A binder at this site on a Streptomyces DUF397 domain-containing protein had to hold two kinds of surface at once: a loop rich in glycines and acids, where much of the available grip was backbone, and a set of strands carrying mostly polar side chains.

Target sequence: MNPVGCDGYEEHPLLHTRVRDTASRGEGELTAVTHELRGDGRSVRIAHIRPASGIEWTTSADNIRAAFEDPGAPTHRTA

Starting antibody Fv: VH: QITLKESGPTLVKPTQTLTLTCTFSGFSLSTSKIGVSWIRQPPGKALEWLASIAGGRNNVYNPSLKSRLTVTKDTSKNQVVLTMTNMDPVDTATYYCARTLGGRFDYWGQGTLVTVSS VL: DIQMTQSPSSLSTSVGDRVTITCRASQDIYSWLAWYQQKPGKAPKLLIYDASYLQSGVASRFSGSGSGTDFTFTISSLQPEDVATYFCQQRDNKSVTFGQGTKLEIK

All structures were computed, and every statement about binding came from a prediction of interface quality rather than a measurement. Numbering runs sequentially along each chain. Antibody residues are marked heavy or light, and unmarked residues belong to the target.

## Heavy G56→Y

Heavy G56, in CDR-H2, met the target only through a backbone-to-backbone hydrogen bond with L37. Predicted affinity following heavy G56→Y turned out much higher, and this variant became the parent.

The tyrosine kept that bond, packed against E36 and hydrogen-bonded to the D7 backbone, while heavy R57 moved its own bond from the backbone of D7 to that of H35. The ring probably helped by bridging loop and strand.

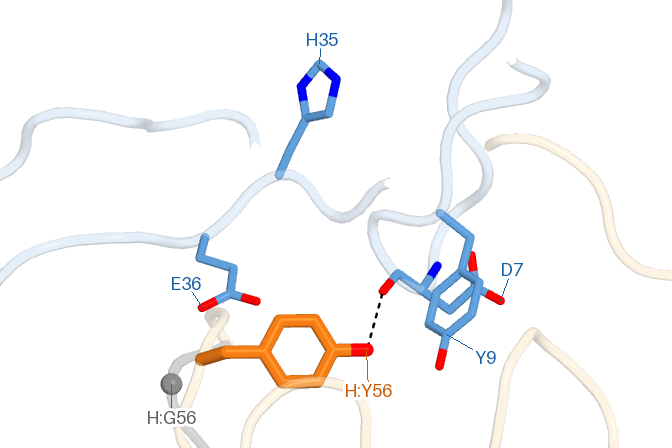
Heavy G56→Y, with the old residue in gray, the new in orange, and target D7, Y9, H35 and E36 in blue. Only one of the repeated predictions is pictured each time, with dashes for its possible hydrogen bonds; the description keeps to bonds found in a majority of the models.

## Heavy Y56→L

Leucine replaced the tyrosine that linked D7, E36 and L37. With heavy Y56→L in place, predicted binding fell sharply.

The E36 and L37 contacts survived, but the bond to D7 was lost and heavy R57 returned to its earlier partner. Aliphatic bulk was apparently no substitute for the ring.

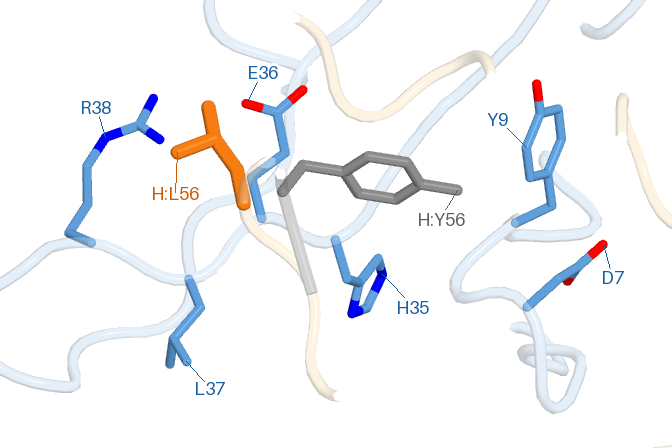
Heavy Y56→L beside target D7, E36 and L37.

## Heavy G103→N

Heavy G103, in CDR-H3, hydrogen-bonded to D7 through its backbone. Relative to the parent, heavy G103→N was predicted to disfavor complex formation.

The asparagine only grazed D7, and the bond disappeared. Glycine may have allowed a close approach that the side chain obstructed.

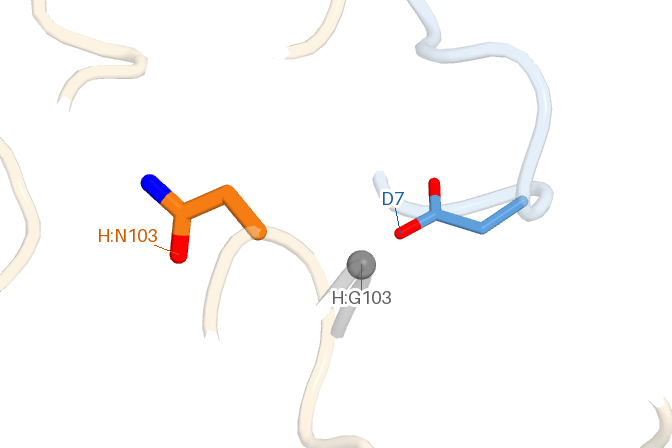
Heavy G103→N beside target D7.

## Heavy N58→P and heavy G102→L

Heavy N58, in CDR-H2, brushed L37, and the backbone of heavy G102, in CDR-H3, hydrogen-bonded to Y9. For this variant, computed affinity declined steeply.

The proline packed against L37 and the leucine against Y9 and A32, but heavy Y56 lost its bond to D7 and heavy K33 its packing on Y9. The added bulk may have displaced more useful contacts, though neither mutation was tested alone.

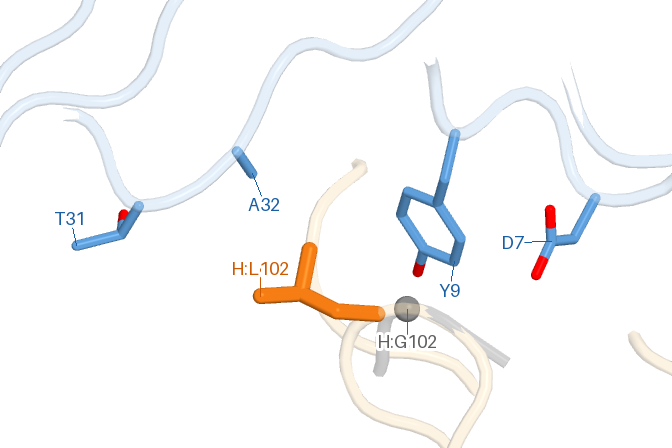
Heavy G102→L among target D7, Y9, T31 and A32.

## Heavy G102→A and light K94→R

Heavy G102, bonded to Y9, gained a methyl group, and arginine replaced light K94, a CDR-L3 residue at the edge of C6. Predicted affinity following the pair turned out lower.

The alanine kept the bond and added packing on Y9, while the arginine stayed peripheral. The contacts did not explain the decline.

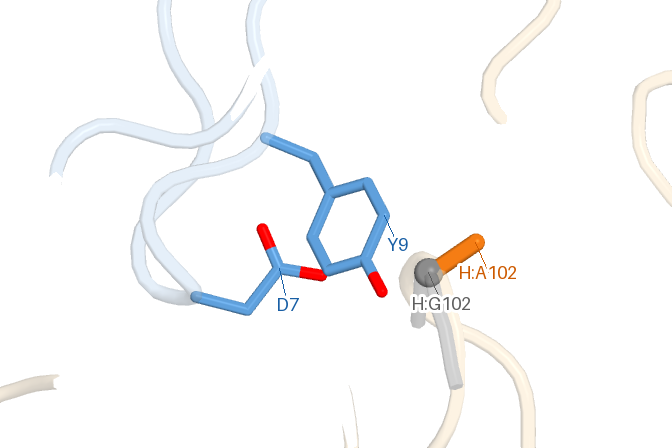
Heavy G102→A beside target D7 and Y9.

## Light Y53→T and light K94→L

Light Y53, in CDR-L2, lay against H16, whereas light K94 hardly reached C6. With both mutations in place, modelled binding fell.

The threonine made no lasting contact, and light D50 lost its hydrogen bond to H16. Since the leucine remained marginal, releasing H16 seemed the likelier cause.

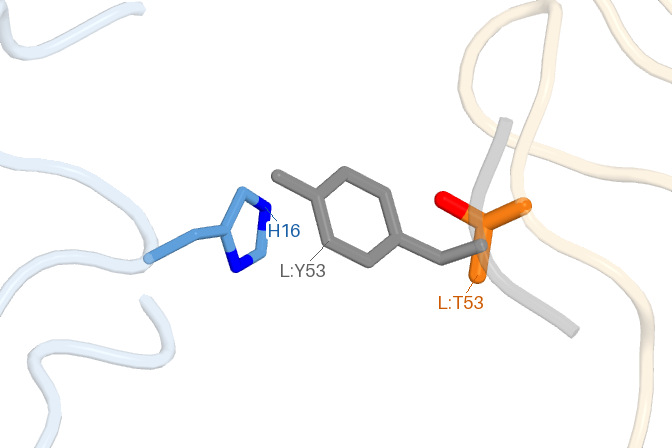
Light Y53→T beside target H16.

## Heavy K33→Y and light N93→R

Heavy K33, in CDR-H1, formed a salt bridge with E56, hydrogen-bonded to T31, packed against Y9 and H48, and bonded to Y9 through its backbone. Light N93, in CDR-L3, skimmed V4, G5 and C6. Relative to the parent, the pair was predicted to strongly disfavor complex formation.

The antibody could not be placed reliably on the target. Losing the well-connected lysine was a plausible but unisolated cause.

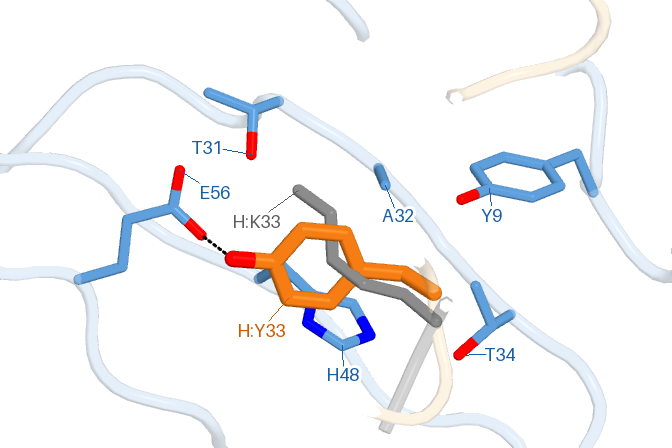
Heavy K33→Y among target Y9, T31, H48 and E56.

## Heavy K33→Y and heavy G102→V

The lysine that paired with E56 again became tyrosine, now with valine replacing the glycine bonded to Y9. For this variant, predicted affinity declined greatly.

No dependable complex emerged. The shared mutation cast suspicion on heavy K33→Y, although a branched residue near Y9 could also have contributed.

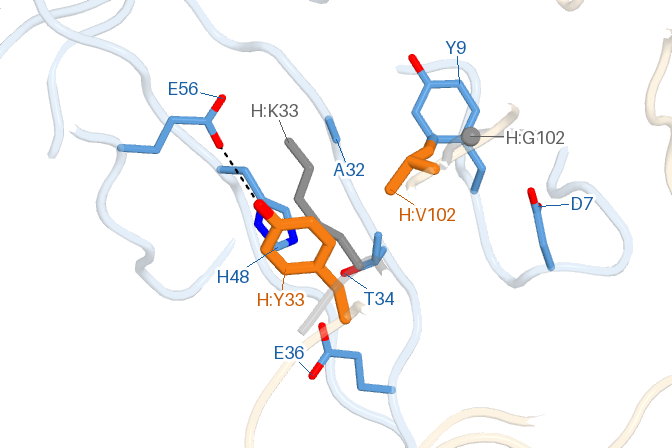
Heavy K33→Y and heavy G102→V among target D7, Y9, H48 and E56.

## Heavy G102→F and light W32→K

Heavy G102 bonded to Y9, while light W32, in CDR-L1, covered P3, V4, G5 and E11 and hydrogen-bonded to E11. Computed affinity following these mutations turned out far lower.

The binding geometry was too uncertain to read. Lysine probably could not replace the broad indole face against the loop, and phenylalanine may have crowded Y9.

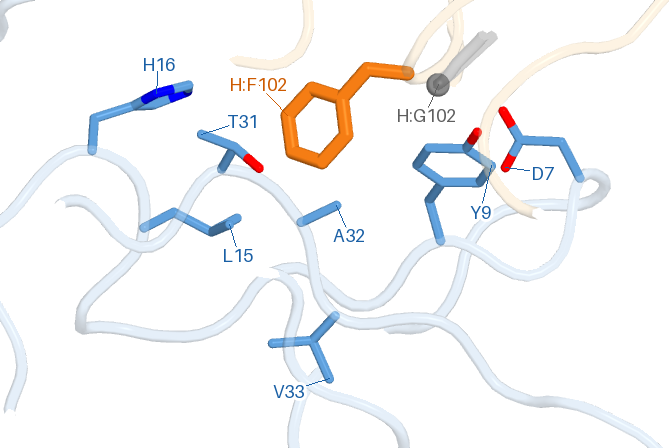
Heavy G102→F among target D7, Y9, H16 and A32.

## Light N93→E and light V96→M

Both CDR-L3 residues made only glancing contact, light N93 with V4, G5 and C6, and light V96 with C6. With the two mutations in place, predicted binding rose, and both were carried forward.

The methionine packed against C6, while the glutamate stayed at the margin. The longer hydrophobic side chain may have filled a gap, but the two effects were not separated.

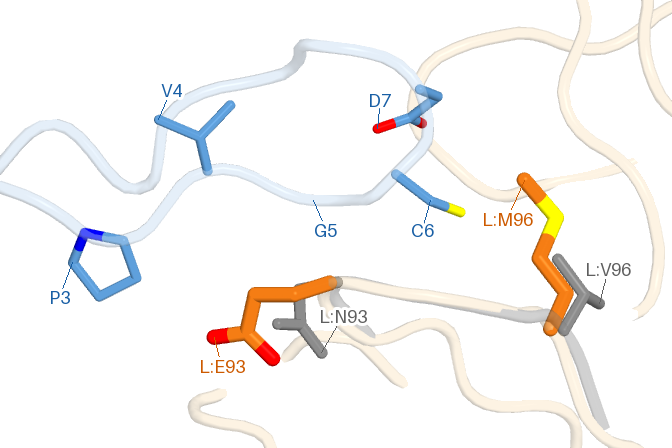
Light N93→E and light V96→M along target P3 to D7.

## Light R91→K and light D92→N

In CDR-L3, light R91 packed against D7 and formed a salt bridge with it, and light D92 shared a backbone-to-backbone hydrogen bond with C6. Relative to the parent, the pair was predicted to favor complex formation, and this variant became the new parent.

The same contacts persisted, leaving the gain unexplained. Removing a negative charge near an acidic loop was one possibility.

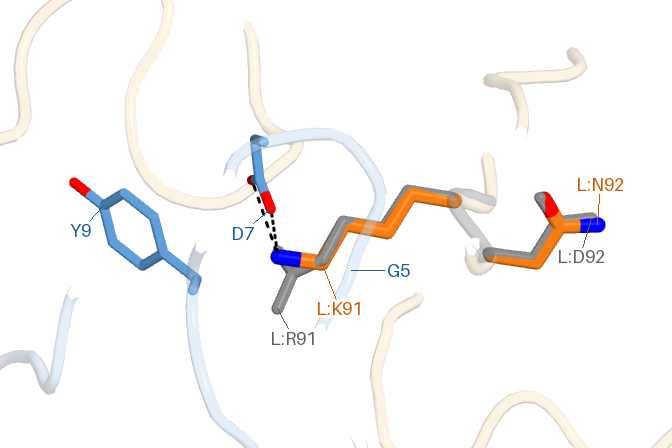
Light R91→K and light D92→N beside target G5, D7 and Y9.

## Light Y30→D and light M96→V

Light Y30, in CDR-L1, rested on P3 and E11, and light M96 on C6. For this variant, modelled affinity declined sharply.

The aspartate scarcely reached P3, and the valine scarcely reached C6. Lost packing at both places probably mattered, perhaps compounded by placing an acid near E11.

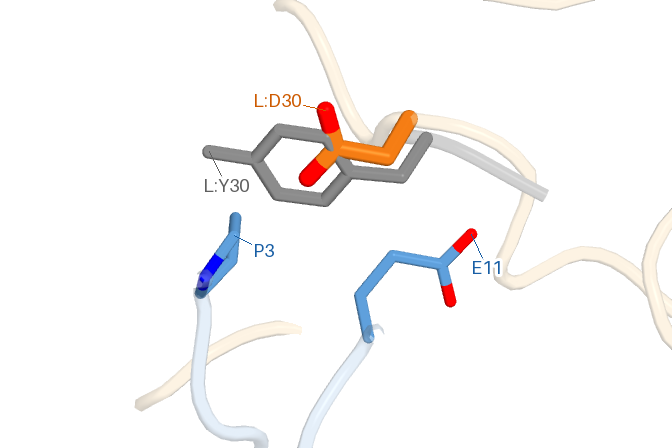
Light Y30→D beside target P3 and E11.

## Heavy Y56→W

Tryptophan replaced the tyrosine that bonded to the backbones of D7 and L37 and lay against E36. Predicted affinity following heavy Y56→W turned out essentially unchanged, and the parent kept tyrosine.

The tryptophan lacked the D7 bond but retained the one to L37 and spread across G8, Y9, T34, H35 and E36. Broader packing seemed to compensate, again joining loop to strand.

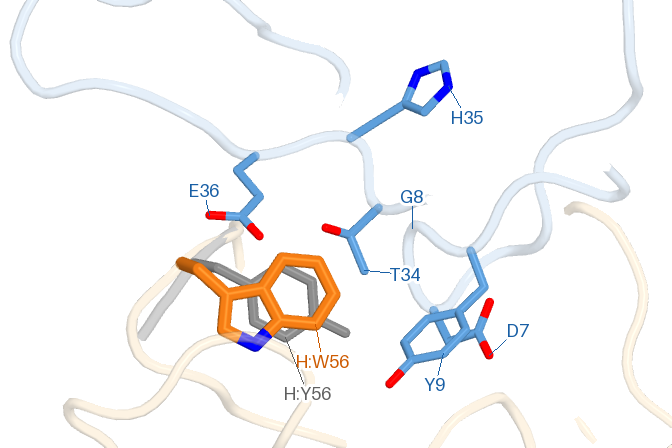
Heavy Y56→W among target G8, Y9, T34, H35 and E36.

## Heavy Y56→R

This mutation put a positive charge where tyrosine had packed against E36 and reached D7. With heavy Y56→R in place, predicted binding fell.

The arginine formed a salt bridge with E36 and kept the L37 bond, but lost the bond to D7, and heavy R57 shifted as it had with leucine. Charge pairing appeared to be worth less here than an aromatic ring.

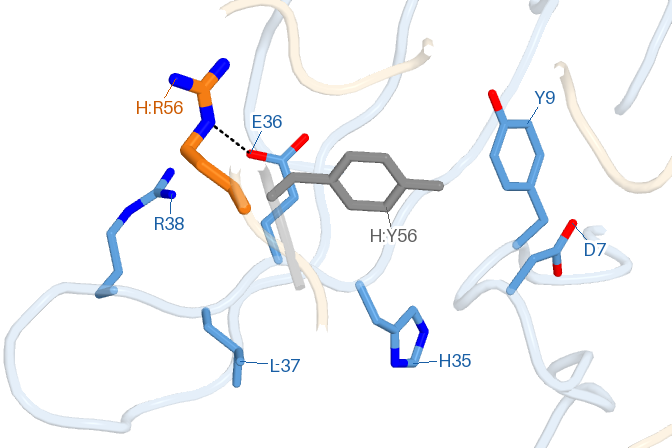
Heavy Y56→R beside target D7, E36 and L37.

## Heavy S32→L and light K91→S

Heavy S32, in CDR-H1, hydrogen-bonded to E36, and light K91 held the salt bridge with D7. Relative to the parent, these mutations were predicted to strongly disfavor complex formation.

The leucine offered E36 only packing, the serine had no stable contact, and heavy G102 switched its bond from Y9 to D7. Depriving both carboxylates of a polar side-chain partner was the likely cost.

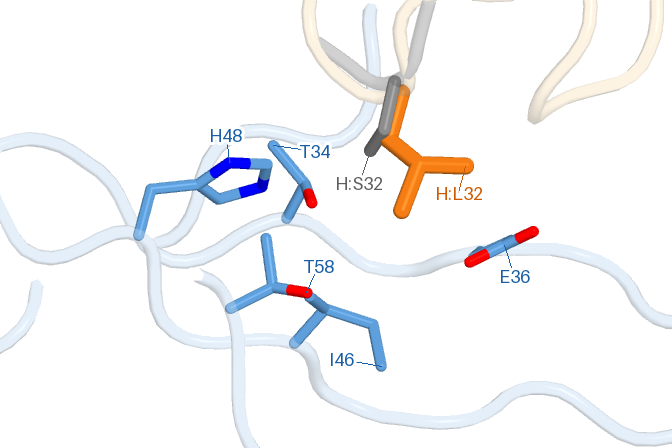
Heavy S32→L among target T34, E36 and H48.

## Heavy G102→V and light Y30→V

Heavy G102 bonded to Y9, and light Y30 covered P3 and E11. For the double valine variant, computed affinity declined greatly.

Light V30 still touched both partners. Heavy V102 packed against Y9 but lost the backbone bond, and heavy K33 let go of Y9 as well. Disruption around Y9 seemed the likelier cause, although the missing light-chain ring could have added to it.

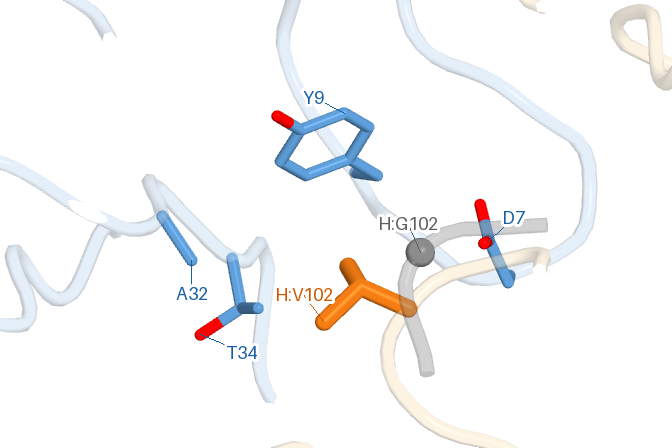
Heavy G102→V among target D7, Y9, A32 and T34.

## The resulting design

The best design combined heavy G56→Y with light R91→K, light D92→N, light N93→E and light V96→M, and was predicted to bind far better than the start, through a confidently modelled interface.

Final sequence: VH: QITLKESGPTLVKPTQTLTLTCTFSGFSLSTSKIGVSWIRQPPGKALEWLASIAGYRNNVYNPSLKSRLTVTKDTSKNQVVLTMTNMDPVDTATYYCARTLGGRFDYWGQGTLVTVSS VL: DIQMTQSPSSLSTSVGDRVTITCRASQDIYSWLAWYQQKPGKAPKLLIYDASYLQSGVASRFSGSGSGTDFTFTISSLQPEDVATYFCQQKNEKSMTFGQGTKLEIK

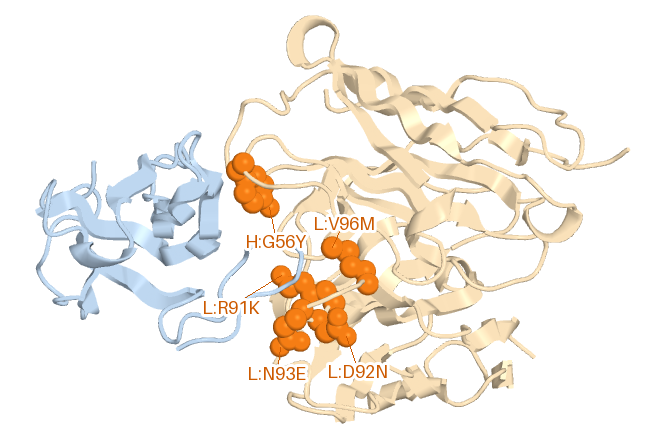
The final complex, with the target in pale blue, the antibody in pale orange, and side chains that differ from the start as orange spheres.

The predictions favored an aromatic residue, tyrosine or tryptophan, at heavy 56 to span loop and strand, and glycine at heavy 103 against D7. The remaining preferences rested on paired mutations and were less certain. The target's acids were best served by polar partners: lysine at heavy 33 for E56, serine at heavy 32 for E36, and a positive residue at light 91 for D7. Packing came from aromatics at light 30 and 32 over the loop, tyrosine at light 53 against H16, and methionine at light 96 against C6, accompanied by asparagine at light 92 and glutamate at light 93.

The predictions disfavored leucine or arginine at heavy 56, removal of the light-chain rings or of the acids' partners, and side chains at heavy 102, where every variant tried fared worse even when it added packing on Y9.